# Fitting a minibinder to a PadR family regulator

A binder for the PadR family transcriptional regulator of *Couchioplanes caeruleus* faces a chemically mixed site. Small helical residues lie among tyrosines, arginines and an aspartate, so one surface must accommodate nonpolar patches and charges of either sign.

Target sequence: MDTTQLLKGVLDLAVLAALREDDGYGYDILRRLRTAGLAEVGDASVYGTLRRLFNAGLLNTYVVPSIEGPHRKYYALNSAGQAELERSGKIWNEFASTMNDLLCERGTA

Starting 68-residue minibinder: GKIELIGFYLDEYGLTVSVKNPELALKKLRYLLRDYKIKIEVEQEIENFIVNIISKDAIEITAEDLLQ

The two are predicted to dock like this:
């Protein structure tokens, strides 16, 4: 199992977490995830996740015209998206705690 | 021509692909998905085009199907 396989299970949460800080367009979200340490995350995965979250009713979108580049489709958490981030975040925290306990060296005594 | 596939992401709501040549990819995707009820959106990003396909039915094609 590599980092790419692990990411498939948590990418929704990672994208929601990135949007909690600020709205963003797809490439912006990709950059935030990579800078946070998910260096192997791909563009199709992030854009596909944004599409899934939007179709699930968790995001709003709007278009910002740009003089210097393409018009950008921005994504924002709506209230349902914020609630899902909180719910999924709690599930992750419990899962991560369990995994850390399992992986922790019991014999540190 | 050849489809330069950069990324392929499939879930229960649809398919997202990242490609260098969106016209060729769209032609192949419309054929492969001809029996699905779909909506297609294309976005140009810095070096790639993102093709988002939204479907009510689970899409059952692979990256290999697209590259043939």

All structures and binding outcomes described here were computed by a predictive model, and none was measured. Every substitution was made in the binder, and each mutant was built from and compared with the best design so far, initially the starting sequence.

## The sheet and its first hairpin

Asn48 to Leu replaced a side chain on strand 4 that hydrogen-bonded to target Asp43. The substitution was predicted to impair binding. Leucine only grazed the aspartate, and its inability to donate a hydrogen bond probably explains the loss.

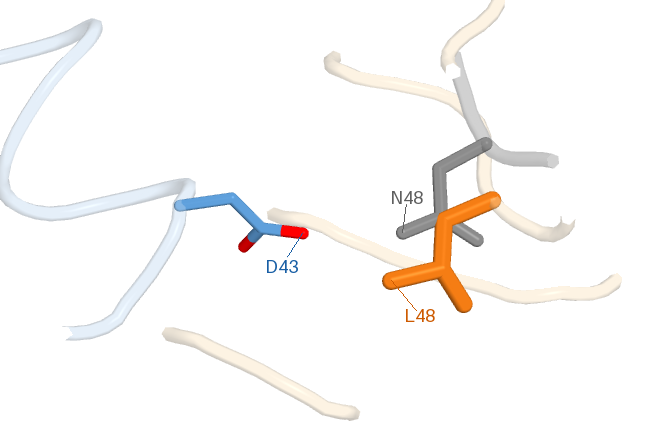
Asn48 to Leu beside target Asp43, with the old side chain gray, the new one orange and the target blue. The close-ups each come from a single predicted structure, whose polar contacts are dashed; the text follows the consensus of the predictions, so the two can differ.

Asp11 to Gly was paired with Glu12 to Pro. Asp11, on strand 1, formed salt bridges with target Arg51 and Arg52, while Glu12, in the adjoining loop, had no steady target contact. Computed binding fell sharply, and the model could not place the binder reliably. Lost charge pairing or a distorted turn could have been responsible.

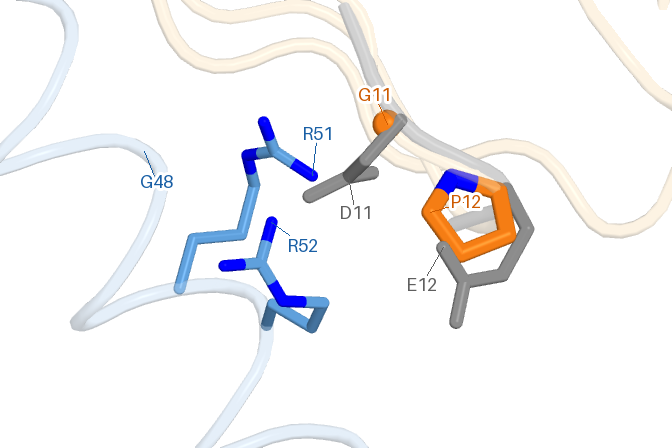
Asp11 to Gly and Glu12 to Pro, overlaid on the earlier pose near target Gly48, Arg51 and Arg52.

Leu15 to Gly removed a strand 2 side chain that only brushed target Arg51. This mutant scored far below the starting design and had no dependable pose. So marginal a contact does not explain the result, but the leucine may have supported the binder's own fold.

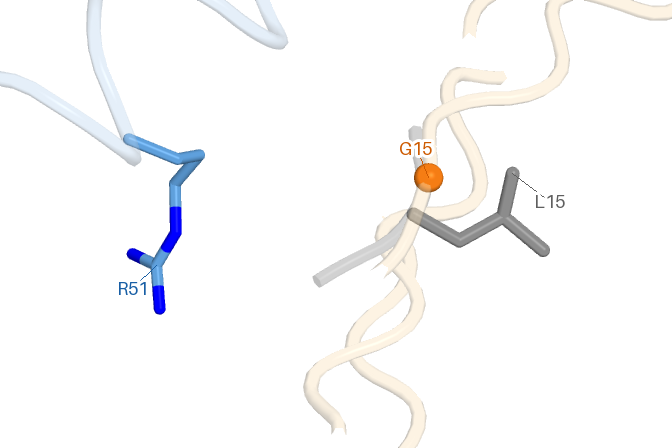
Leu15 to Gly near target Arg51.

Leu15 to Asp put a negative charge at the same position, close to that arginine. The calculation strongly disfavored it, leaving the binding geometry uncertain. If the leucine packed within the binder, burying a carboxylate in its place would have been costly.

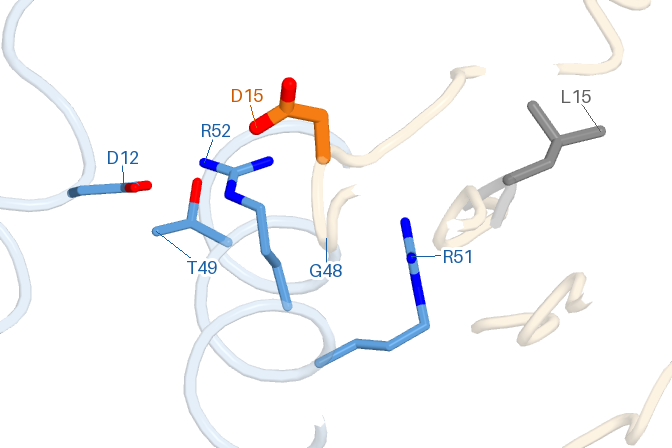
Leu15 to Asp, overlaid on the earlier pose near target Asp12, Gly48, Thr49, Arg51 and Arg52.

Ser18 to His enlarged a strand 2 residue that hydrogen-bonded to target Asp43. By the model, the mutant was much less likely to bind, and no convincing complex emerged. The imidazole ring may have been too bulky for a space that suited a hydroxyl.

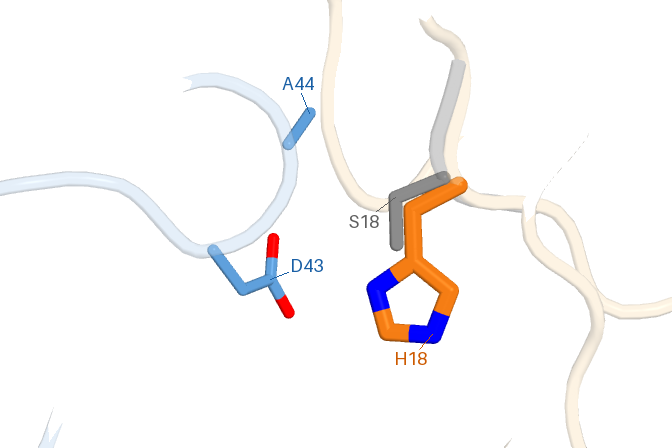
Ser18 to His beside target Asp43 and Ala44.

Asp11 to Asn kept the shape of the residue paired with target Arg51 and Arg52 but removed its charge. Computed binding dropped steeply, with no well-defined pose. Because the amide is nearly the same size as the carboxylate, the negative charge itself appeared to matter.

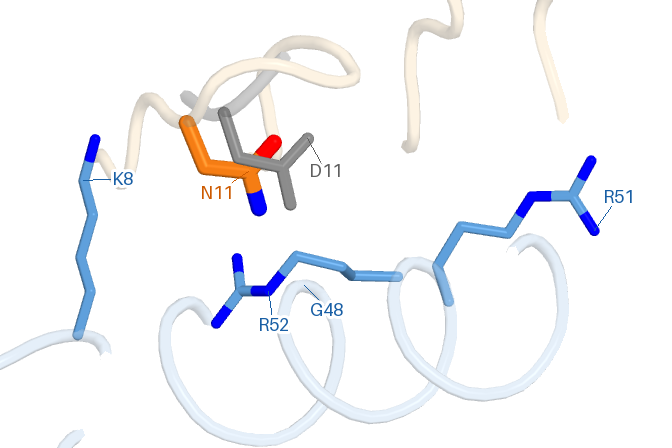
Asp11 to Asn with target Lys8, Gly48, Arg51 and Arg52.

Gly14 to Pro, on strand 2, came with Asn52 to Arg, on strand 4. Both original residues lightly touched target Arg51, and Asn52 also grazed target Tyr47. The pair was predicted to impair binding severely, and the binder's placement became unreliable. Proline may have strained the hairpin, or the new arginine may have repelled target Arg51.

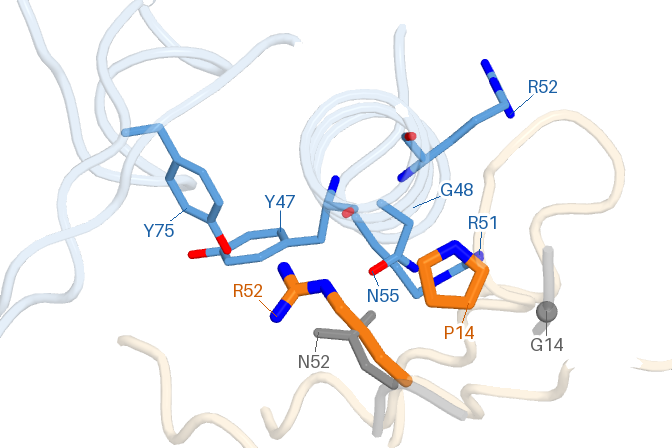
Gly14 to Pro and Asn52 to Arg, overlaid on the earlier pose near target Tyr47, Arg51, Arg52 and Asn55.

Leu15 to Phe, at the fringe of target Arg51, was combined with Ile46 to Val, in a loop resting on target Tyr27. The mutant scored below the starting design. Both positions kept their contacts, but binder Thr16 no longer packed against target Tyr47. The sheet may have shifted, although neither substitution could be singled out.

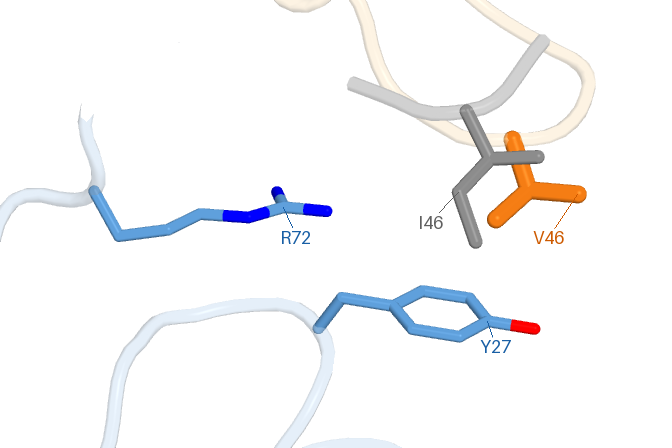
Ile46 to Val near target Tyr27 and Arg72.

Leu15 to Trp placed a still larger ring at the position that skimmed target Arg51. The model judged binding far less likely and found no trustworthy pose. Together with the glycine, aspartate and phenylalanine mutants, this suggested a need for a hydrophobic side chain of moderate size.

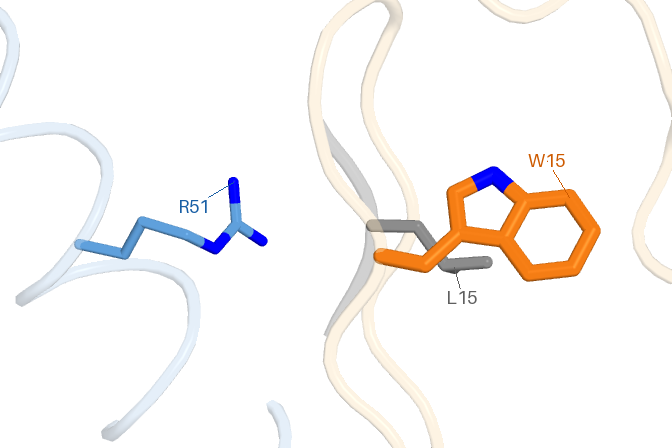
Leu15 to Trp near target Arg51.

Tyr9 to Trp and Asp11 to Arg altered strand 1 together. Tyr9 lay over target Ala44, Ser45 and Gly48 and hydrogen-bonded to target Arg52, while Asp11 paired with target Arg51 and Arg52. The combination was heavily disfavored by the calculation, which gave no settled complex. Charge reversal was a plausible cause, given the asparagine result, so tryptophan's own effect remained unknown.

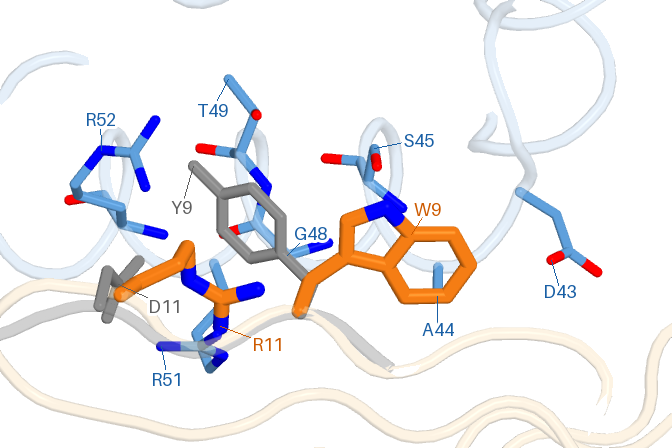
Tyr9 to Trp and Asp11 to Arg, overlaid on the earlier pose near target Ala44, Ser45, Gly48, Arg51 and Arg52.

## The surface facing target Tyr47 and Arg51

Ile50 to Met changed a strand 4 residue that packed against target Asp43 and Tyr47. Computed binding went down. Methionine reached the same partners, so the contacts offered no explanation, though the more rigid, branched isoleucine may have suited the strand better.

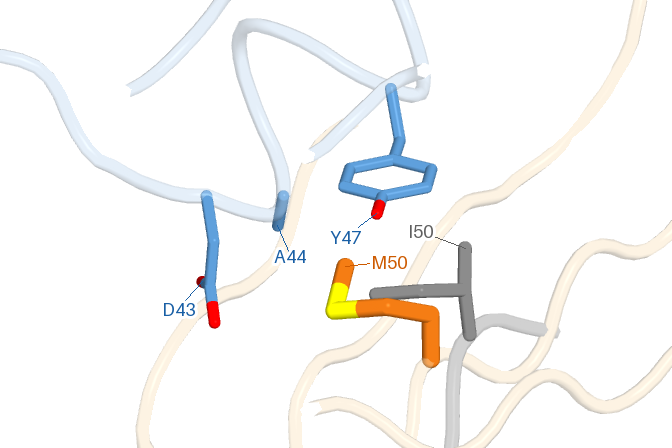
Ile50 to Met with target Asp43, Ala44 and Tyr47.

Asp11 to Glu lengthened the acid facing target Arg51 and Arg52, and Asn52 to Ser shortened a residue grazing target Tyr47 and Arg51. The mutant was predicted to bind less well. The salt bridges survived, but the serine did not reach target Tyr47, and binder Tyr13 lost its packing on target Arg52. Keeping the charge probably preserved the pose, while either length change could have loosened the fit.

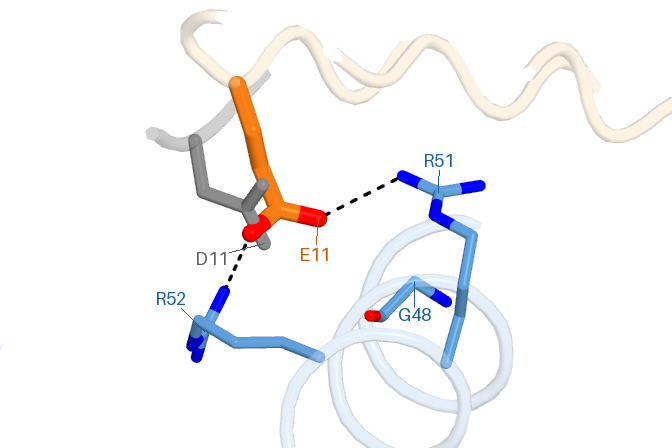
Asp11 to Glu with target Gly48, Arg51 and Arg52.

Glu41 to Arg reversed a strand 3 charge paired with target Lys73, while Ile50 to Gly removed the side chain lying on target Asp43 and Tyr47. The result scored far below the starting design, without a credible pose. Repulsion, lost packing or both may have contributed.

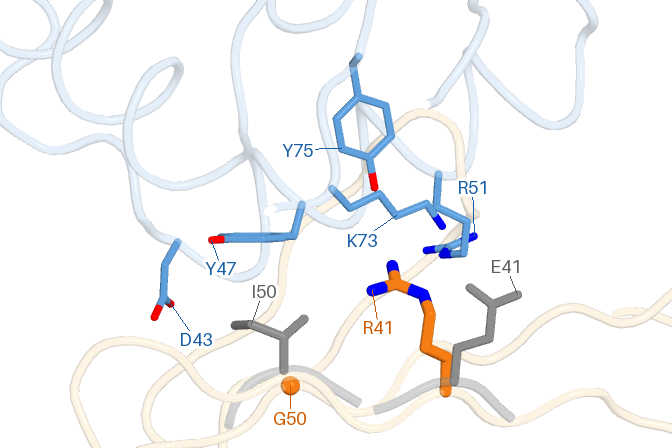
Glu41 to Arg and Ile50 to Gly, overlaid on the earlier pose near target Asp43, Tyr47 and Lys73.

Thr16 to Ile was made together with Ile54 to Thr. Thr16, on strand 2, packed on target Ala44, Tyr47 and Gly48 and hydrogen-bonded to target Arg51, against which Ile54 rested from strand 4. Computed binding went up, and the mutant became the best design so far.

Ile16 packed against the same residues and Arg51, which Thr54 only brushed. Target Arg51 also gained packing from binder Tyr13 and hydrogen bonds from binder Asn52 and the Gly14 backbone, while binder Asp11 stopped packing on target Arg52. Better nonpolar coverage of the helix and new polar partners for Arg51 probably helped, but the substitutions were not tested separately.

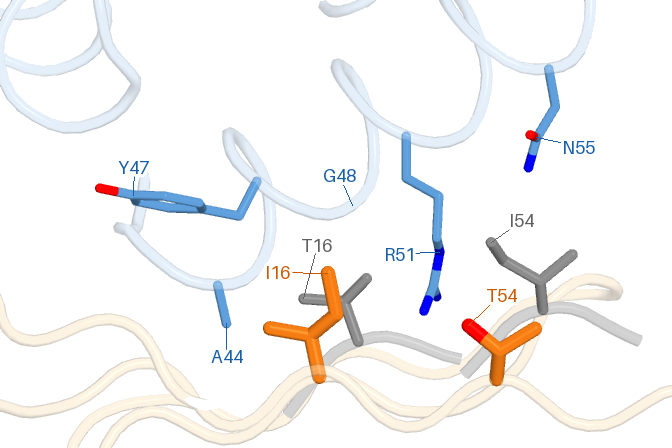
Thr16 to Ile and Ile54 to Thr with target Ala44, Tyr47, Gly48, Arg51 and Asn55.

## The loop beside target Tyr27

Ile46 to Pro changed the loop residue resting on target Tyr27. The calculation favored this mutant, and it was carried forward. Proline kept the packing, although binder Glu45 lost its salt bridge with target Arg72. The contacts alone did not explain the gain, but proline may have stiffened the loop in a suitable shape.

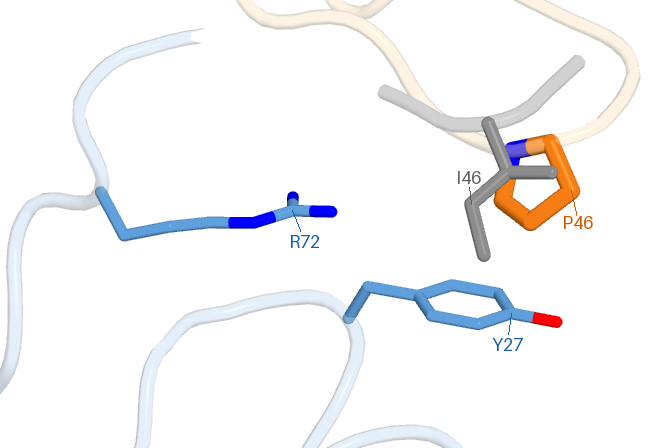
Ile46 to Pro near target Tyr27 and Arg72.

Glu45 to Asn neutralized the end of strand 3. The glutamate now packed on target Tyr27 and Tyr47 and hydrogen-bonded to the latter, but sat near the like charge of target Asp43. The substitution was predicted to improve binding and was kept. Asn45 packed on target Tyr27 and hydrogen-bonded to target Tyr47 and Arg72. Binder Glu43 gained a hydrogen bond to that Tyr47 and a salt bridge with Arg72. The amide probably relieved repulsion while preserving polar contacts.

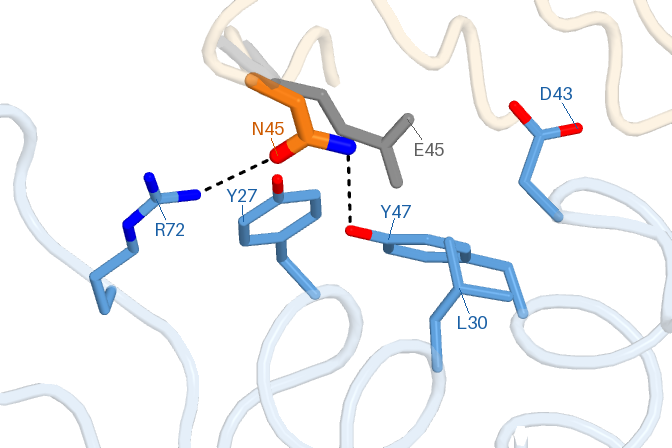
Glu45 to Asn with target Tyr27, Leu30, Asp43, Tyr47 and Arg72.

## The flanks of the sheet

Ser18 to Thr added a methyl group to the residue hydrogen-bonded to target Asp43. The mutant scored below the best design so far. Threonine packed on the aspartate without the hydrogen bond, and a new bond from binder Glu47 to target Tyr27 apparently did not compensate. As with histidine, extra bulk seemed poorly accommodated.

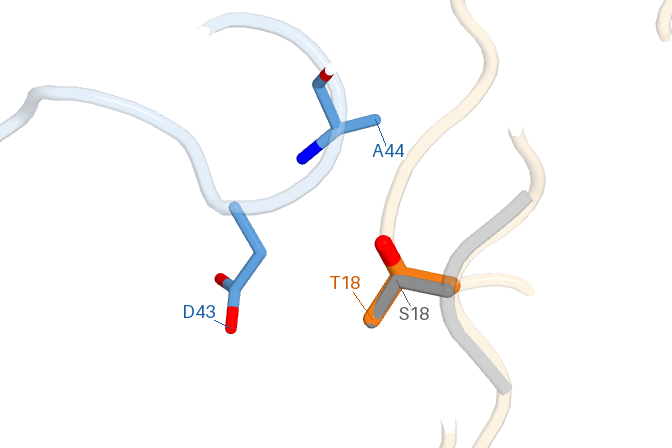
Ser18 to Thr beside target Asp43 and Ala44.

Thr54 to Ser removed a methyl group from a residue that grazed target Arg51. Computed binding was essentially unchanged, and threonine was retained. Serine made the same light contact, and binder Asp11 gained a salt bridge with target Arg52. The methyl group appeared to contribute little.

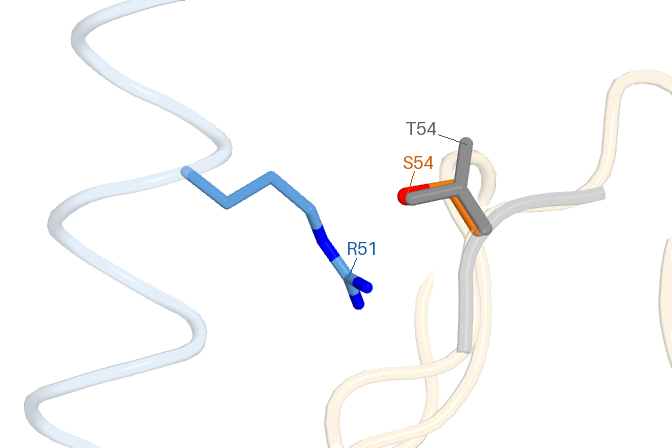
Thr54 to Ser near target Arg51.

## The complete interface

The best design overall carried Thr16 to Ile, Glu45 to Asn, Ile46 to Pro and Ile54 to Thr. It scored far above the starting design, and its interface was predicted with confidence.

Final sequence: GKIELIGFYLDEYGLIVSVKNPELALKKLRYLLRDYKIKIEVEQNPENFIVNITSKDAIEITAEDLLQ

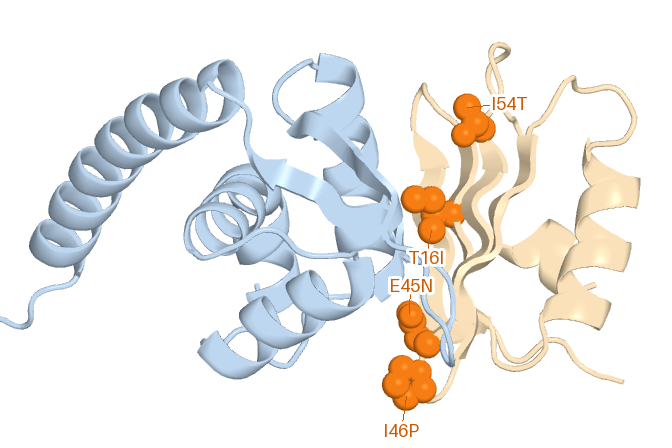
The final complex, with the target pale blue, the binder pale orange and the substituted side chains as orange spheres.

The predictions favored nonpolar coverage of the target helix around Ala44, Tyr47 and Gly48, supplied by binder Tyr9, Ile16 and Ile50. Target Arg51 was best served by an acid at binder position 11, with packing from Tyr13 and hydrogen bonds from Asn52 and the backbones of Gly14 and Ile53. Target Asp43 called for compact hydrogen-bond donors, binder Ser18 and Asn48. Near target Tyr27, the model preferred a neutral amide at binder position 45 and proline at 46, while binder Glu41 and Glu43 paired with target Lys73 and Arg72, respectively. Binder position 54 accepted either threonine or serine.

The predictions argued against removing the charge at binder position 11, enlarging Ser18, making position 48 nonpolar or placing an acid close to target Asp43. They also favored leaving binder Leu15 in place, although it hardly touched the target.